A methionine on a helix of the target, a ferredoxin from Actinomycetes, lies against two helices of a 79-residue minibinder. Around it are glycine-rich loops and a pair of aspartates.

Target sequence: MAWHVEVDEHTCIGSGMCASLMPEIFELEGATARTRAETVEPDETVLDAADSCPAMAITVTAGKEVVGPRP

Starting binder: NLLLDNGFSEDFLKRMRKVNKRIMKKALANVKLLEEVRREMEDFVLETERKKGPELGEIFKRVIEIEFERMARVVRRRQ

Backbone model:
Amino acid sequence: MAWHVEVDEHTCIGSGMCASLMPEIFELEGATARTRAETVEPDETVLDAADSCPAMAITVTAGKEVVGPRP
Amino acid sequence: NLLLDNGFSEDFLKRMRKVNKRIMKKALANVKLLEEVRREMEDFVLETERKKGPELGEIFKRVIEIEFERMARVVRRRQ
Repeated sequence: MAWHVEVDEHTCIGSGMCASLMPEIFELEGATARTRAETVEPDETVLDAADSCPAMAITVTAGKEVVGPRP
Repeated sequence: NLLLDNGFSEDFLKRMRKVNKRIMKKALANVKLLEEVRREMEDFVLETERKKGPELGEIFKRVIEIEFERMARVVRRRQ
């Protein structure tokens, strides 16, 4: 089942941590990060990207369940 | 954007991103380098304080402390 990945552009500080981990999914556009697509195949590195965000601007969901960032 | 709203430039952000890319690669390659990465990030904070003053330095220090904490958790989890 594909995961949905969302970046909160208002919260994001554009530090580049997520793009350093998953450049094929995350890109830096101006002052913020964004995803290249809204859905991705499940990959733990996507969760690592969400975990690494200092602003916690990235949310990953599998169906109705939030799976990232992890506690 | 917290940094841009407090007077940091887009050029500063571009530099921060280059540093972050290098330190993430270094830490992922070898978890024992986390202490060296911490010192590099602390040096960046001190440089920022020197160049931009104590108020902007403190803002950046808080960002970097959170950033290092989260990076370290990711790196350790992957071990």

Every structure and outcome here is a computed prediction, not an experimental measurement. Each trial mutates the running best, initially the starting binder.

## Trial 1: Gly57Ala

Would the Gly57Ala variant be expected to bind less well than the running best?

Prediction: Yes, less well. Binder Gly57, in helix 4, has no lasting target contact, and the alanine variant cannot be placed reliably on the target. Contacts do not explain the loss.

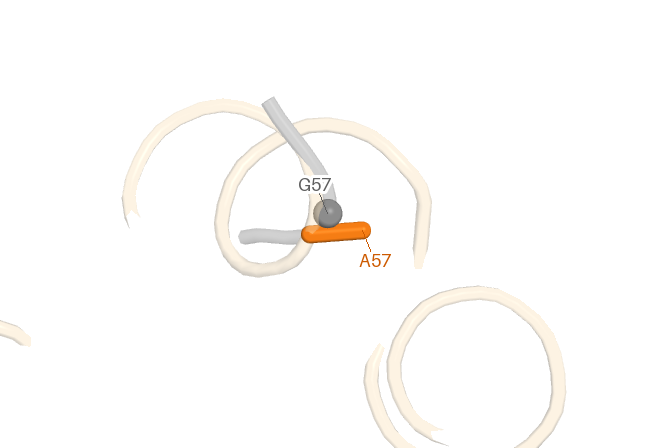
Gly57Ala, with the old residue gray and the new orange; target residues, blue when shown, are too distant to appear. These views use one predicted model apiece and draw its polar contacts as dashes; the text counts only contacts that most of the models share.

## Trial 2: Glu10Leu

Is predicted binding diminished in the Glu10Leu variant?

Prediction: Yes, greatly. Binder Glu10, in helix 2, does not consistently touch the target, yet leucine leaves the complex uncertain. Removing a charge may unsettle the binder itself.

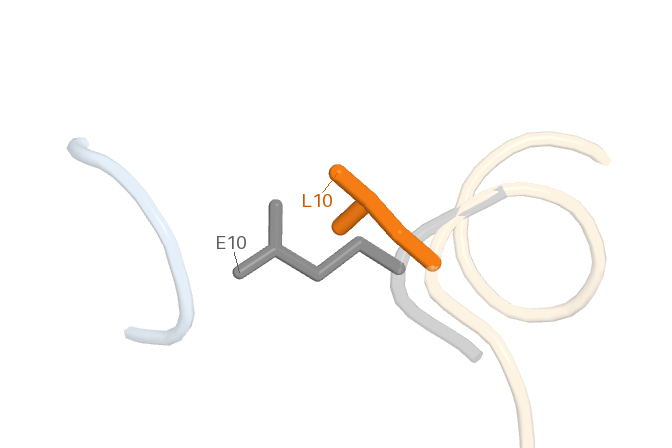
Glu10Leu, overlaid on the earlier pose, with no target residue near enough to draw.

## Trial 3: Arg70Pro

Could Arg70Pro give the binder a tighter modelled hold?

Prediction: No, a far looser one. Binder Arg70, in helix 4, rests against target Ser52 and Met56 and hydrogen-bonds to the Cys53 backbone. The variant has no dependable placement, plausibly because proline cannot donate that bond and tends to break helices.

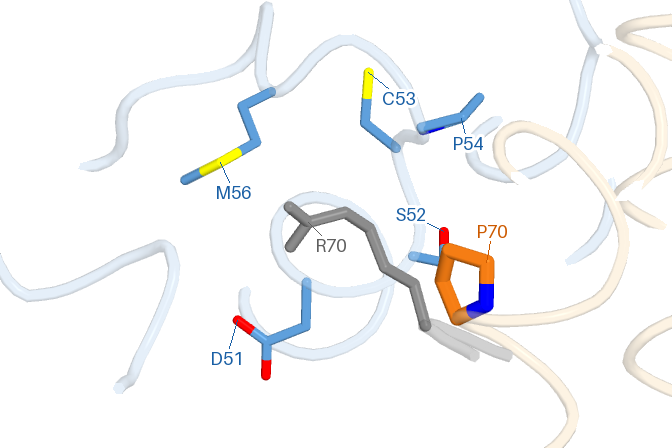
Arg70Pro, overlaid on the earlier pose, beside target Ser52, Cys53 and Met56.

## Trial 4: Met24Trp

Where does Met24Trp stand against the running best in predicted binding?

Prediction: Far behind. Binder Met24, in helix 2, nestles against target Ser20 and Leu21. With tryptophan no convincing complex forms, suggesting that a broad, rigid ring cannot fit where flexible methionine does.

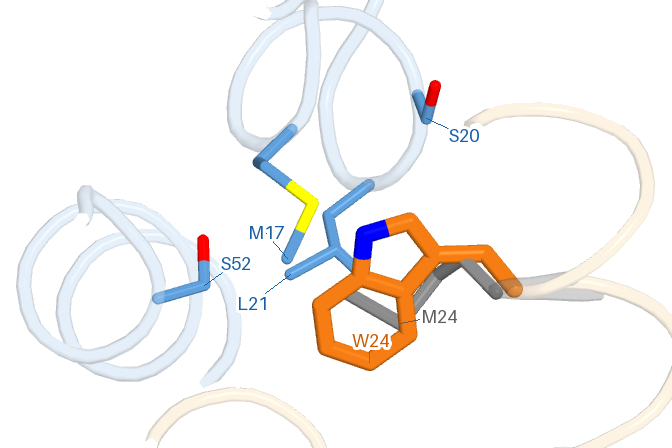
Met24Trp beside target Met17, Ser20, Leu21 and Ser52.

## Trial 5: Leu2Phe and Lys21His

Do Leu2Phe and Lys21His make the modelled binder stickier?

Prediction: No, much less sticky. Binder Leu2, in helix 1, grazes target Ile13, while binder Lys21, in helix 2, leans on target Ser20. The variant's contacts are uncertain, and the two mutations' effects cannot be separated.

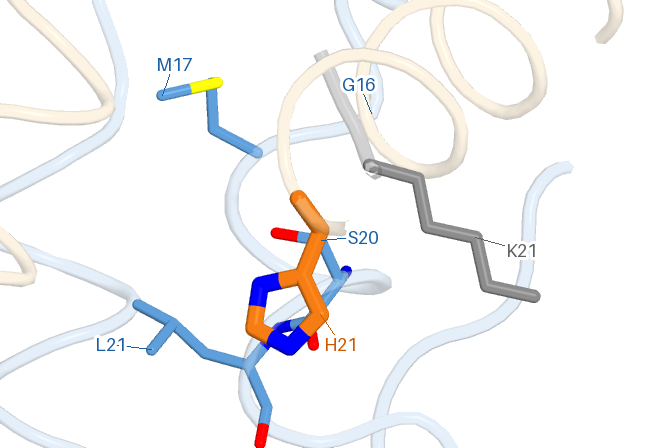
Lys21His, overlaid on the earlier pose, near target Met17, Ser20 and Leu21.

## Trial 6: Phe8Leu and Lys21His

Would Phe8Leu with Lys21His be expected to bind less well than the running best?

Prediction: Yes, far less well. Binder Phe8 is a loop residue without persistent target contact, and again no reliable complex emerges. Lys21His is common to both losses, so histidine may substitute poorly for the long lysine beside target Ser20, but neither trial isolates it.

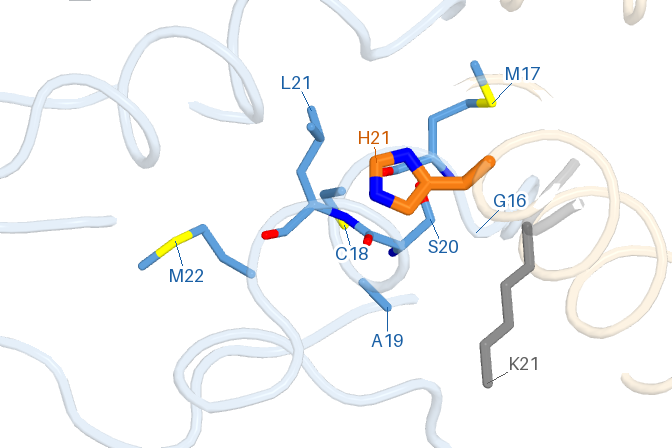
Lys21His, overlaid on the earlier pose, along target Gly16 to Met22.

## Trial 7: Met16Trp

Is predicted binding diminished in the Met16Trp variant?

Prediction: No, it is greatly enhanced. Binder Met16, in helix 2, only brushes target Ser15, whereas tryptophan spreads across Ile13, Gly14 and Ser15. Glycine leaves the loop's backbone accessible, which probably suits a flat ring. Binder Arg17 also gains a hydrogen bond to the backbone of target Ala31. This variant becomes the running best.

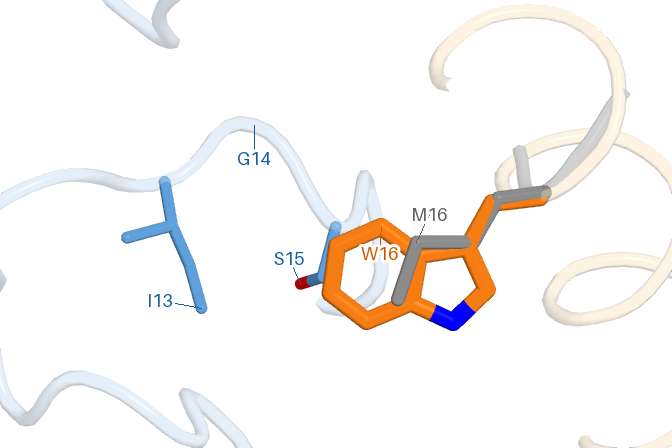
Met16Trp beside target Ile13, Gly14 and Ser15.

## Trial 8: Arg17Thr

Could Arg17Thr tighten the modelled hold on the target?

Prediction: No, it loosens sharply. Binder Arg17, in helix 2, hydrogen-bonds to the backbone of target Gly14, Gly30 and Ala31 and lies against Leu28. Threonine is probably too short to span these loops, and the variant finds no clear seat.

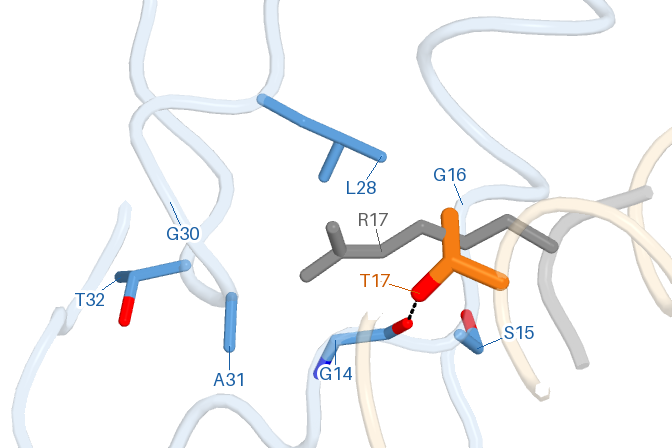
Arg17Thr among target Gly14, Leu28, Gly30 and Ala31.

## Trial 9: Val74Lys

Where does Val74Lys fall relative to the running best in predicted binding?

Prediction: Far behind. Binder Val74, in helix 4, fits against target Asp48, Asp51 and Ser52. Those acids might seem to invite lysine, but the variant cannot be positioned with confidence. A compact fit may matter more here than charge.

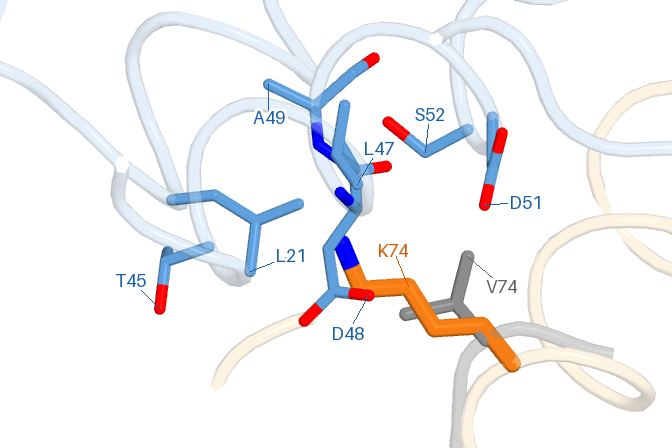
Val74Lys, overlaid on the earlier pose, facing target Asp48, Asp51 and Ser52.

## Trial 10: Leu2Glu

Is Leu2Glu expected to make the binder stickier?

Prediction: No, far less sticky. The light touch of binder Leu2 on target Ile13 gives way to an uncertain arrangement. A carboxylate may be unwelcome beside that nonpolar side chain, especially on an acidic target.

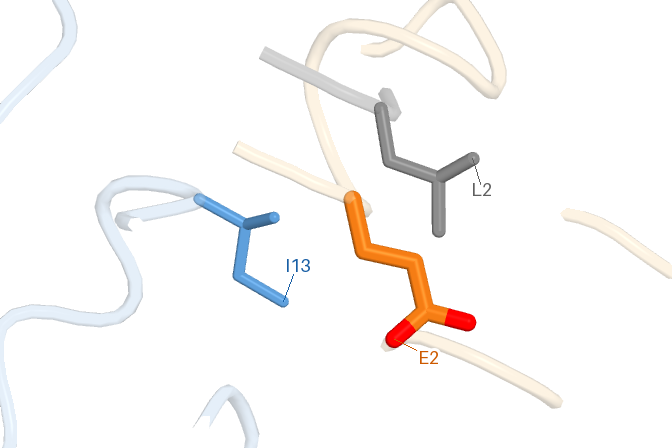
Leu2Glu, overlaid on the earlier pose, near target Ile13.

## Trial 11: Arg17Lys

Would the Arg17Lys variant be expected to bind less well than the running best?

Prediction: Yes, much less well. Lysine keeps the charge, but no trustworthy pose preserves the bonds to the target's loops. Together with the threonine result, this suggests a need for arginine's guanidinium group, which can donate hydrogen bonds across a wide span.

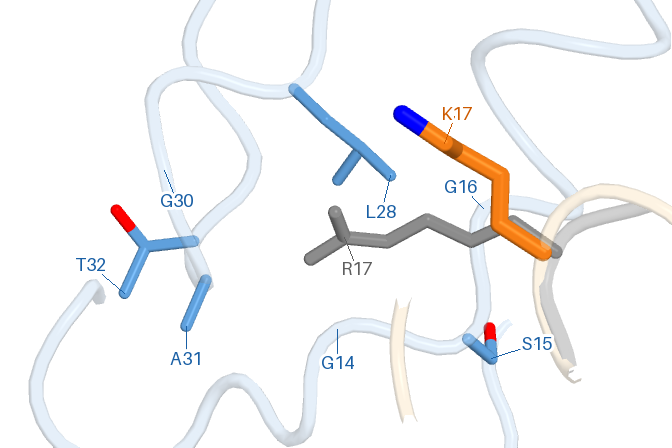
Arg17Lys among target Gly14, Leu28, Gly30 and Ala31.

## Trial 12: Ile23Val

Does Ile23Val diminish predicted binding?

Prediction: No, it enhances it. Neither side chain keeps contact with the target from this spot in helix 2, though binder Leu3 now meets target Ile13. The smaller valine may let the binder settle differently, an indirect effect at most. Val23 joins Trp16 in the running best.

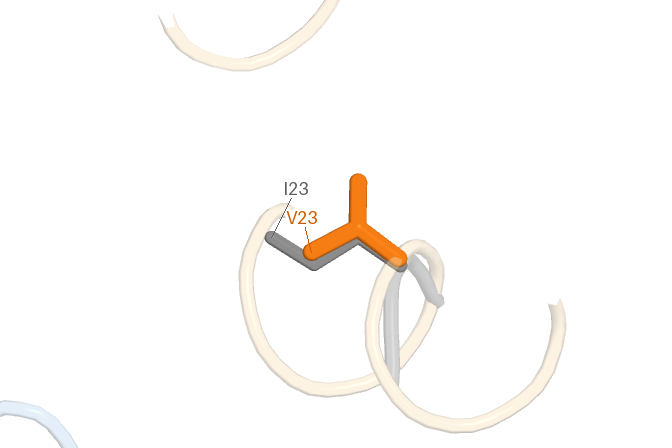
Ile23Val, with no target residue near enough to draw.

## Trial 13: Glu10Ser and Arg77Lys

Could Glu10Ser with Arg77Lys give a tighter modelled hold?

Prediction: No, a much looser one. Binder Glu10 by now skims target Gly30 and Ala31, a touch serine loses. In helix 4, binder Arg77 forms a salt bridge with target Asp51 and lies against target Arg70. Lysine pairs with target Glu44 and Asp48 instead, staying near the like charge of target Arg70 without the packing.

Binder Asn1 and Met24 gain packing against target Ala31 and Ser20, respectively, while binder Leu3 leaves target Ile13. Either mutation, or both, could be responsible.

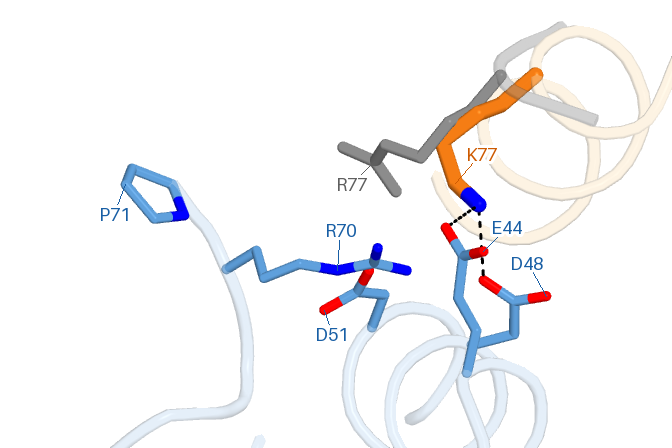
Arg77Lys among target Glu44, Asp48, Asp51 and Arg70.

## Trial 14: Val63Tyr and Arg70Trp

Where do Val63Tyr and Arg70Trp leave predicted binding relative to the running best?

Prediction: Far behind. In helix 4, binder Val63 touches target Ile13, while binder Arg70 bonds to the backbone of target Asp51 and Cys53 and rests against Asp51, Ser52 and Met56. The variant has no well-defined pose. Crowding or lost hydrogen bonds could explain this, but neither mutation is isolated.

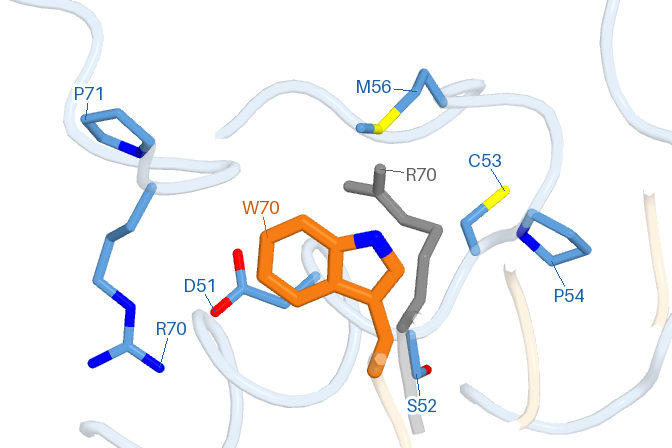
Binder Arg70Trp near target Asp51, Ser52, Cys53 and Met56.

## Trial 15: Lys25Met

Does Lys25Met make the modelled binder stickier?

Prediction: No, about equally sticky. Binder Lys25, in helix 2, has no regular target partner. Methionine just reaches target Ser20, while binder Leu3 loses its contact with target Ile13. The position seems peripheral, and the running best keeps lysine.

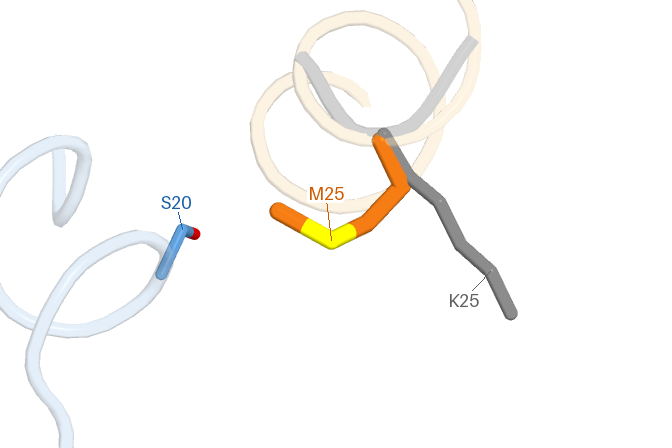
Lys25Met near target Ser20.

## Trial 16: Asn20Asp

Would the Asn20Asp variant be expected to bind less well than the running best?

Prediction: Yes, far less well. Binder Asn20, in helix 2, touches target Met17 and hydrogen-bonds to the Ser15 backbone. Aspartate keeps the packing but loses the bond, probably because it has similar shape but no side-chain donor. Binder Arg17 also loses its bond to target Ala31, and binder Met71 its contact with target Met17.

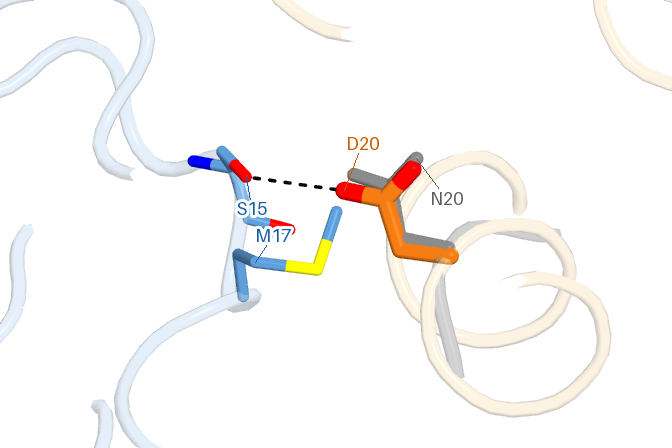
Asn20Asp beside target Ser15 and Met17.

## Trial 17: Leu2Phe and Arg15Glu

Is predicted binding diminished by Leu2Phe with Arg15Glu?

Prediction: No, it is enhanced. Phenylalanine, like leucine, only grazes target Ile13, and binder position 15, in helix 2, remains without a stable target contact. Binder Asn1 gains packing against target Ala31 as binder Arg17 loses its bond there. These contacts do not explain the gain, and neither mutation earns sole credit. Both are carried forward.

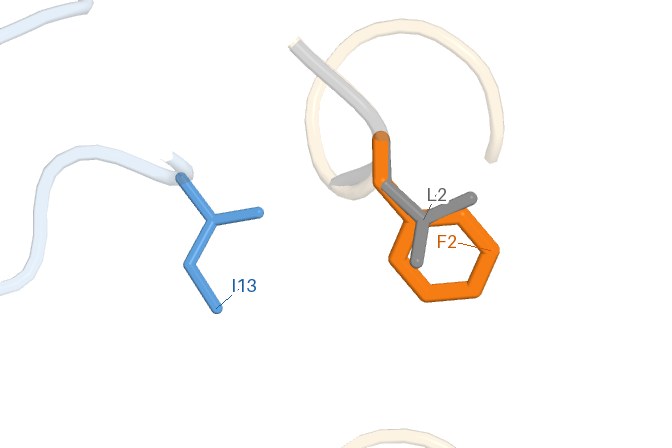
Leu2Phe near target Ile13.

## The resulting design

The overall best carries Leu2Phe, Arg15Glu, Met16Trp and Ile23Val. It is predicted to bind far better than the start, with a confidently modelled interface.

Final binder: NFLLDNGFSEDFLKEWRKVNKRVMKKALANVKLLEEVRREMEDFVLETERKKGPELGEIFKRVIEIEFERMARVVRRRQ

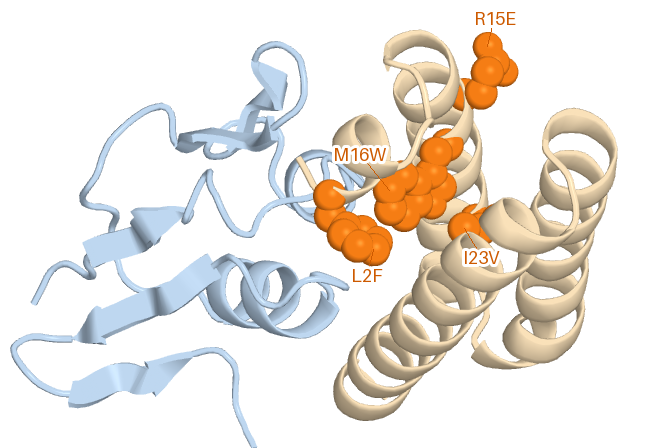
The final complex, with the target pale blue, the binder pale orange and the mutated side chains as orange spheres.

Along binder helix 2, the predictions favor a broad aromatic ring at position 16 over the target's Ile13 to Ser15 loop, with Arg17 and Asn20 donating hydrogen bonds to the target backbone. Flexible Met24 joins binder Asn20, Glu67 and Met71 around target Met17.

Along helix 4, they favor Arg70 against target Ser52 and Met56, and compact Val74 beside the aspartates. Binder Arg77 and Arg78 pair with target Asp51 and Asp48, though neither is tested alone. Binder position 2 appears to prefer a nonpolar side chain.

The predictions argue against proline at binder position 70, tryptophan at 24, lysine at 74, leucine at 10 and acids at 2 or 20. They also discourage lookalike swaps at 17 and 20, where matching charge or shape seems insufficient without the same hydrogen-bonding group.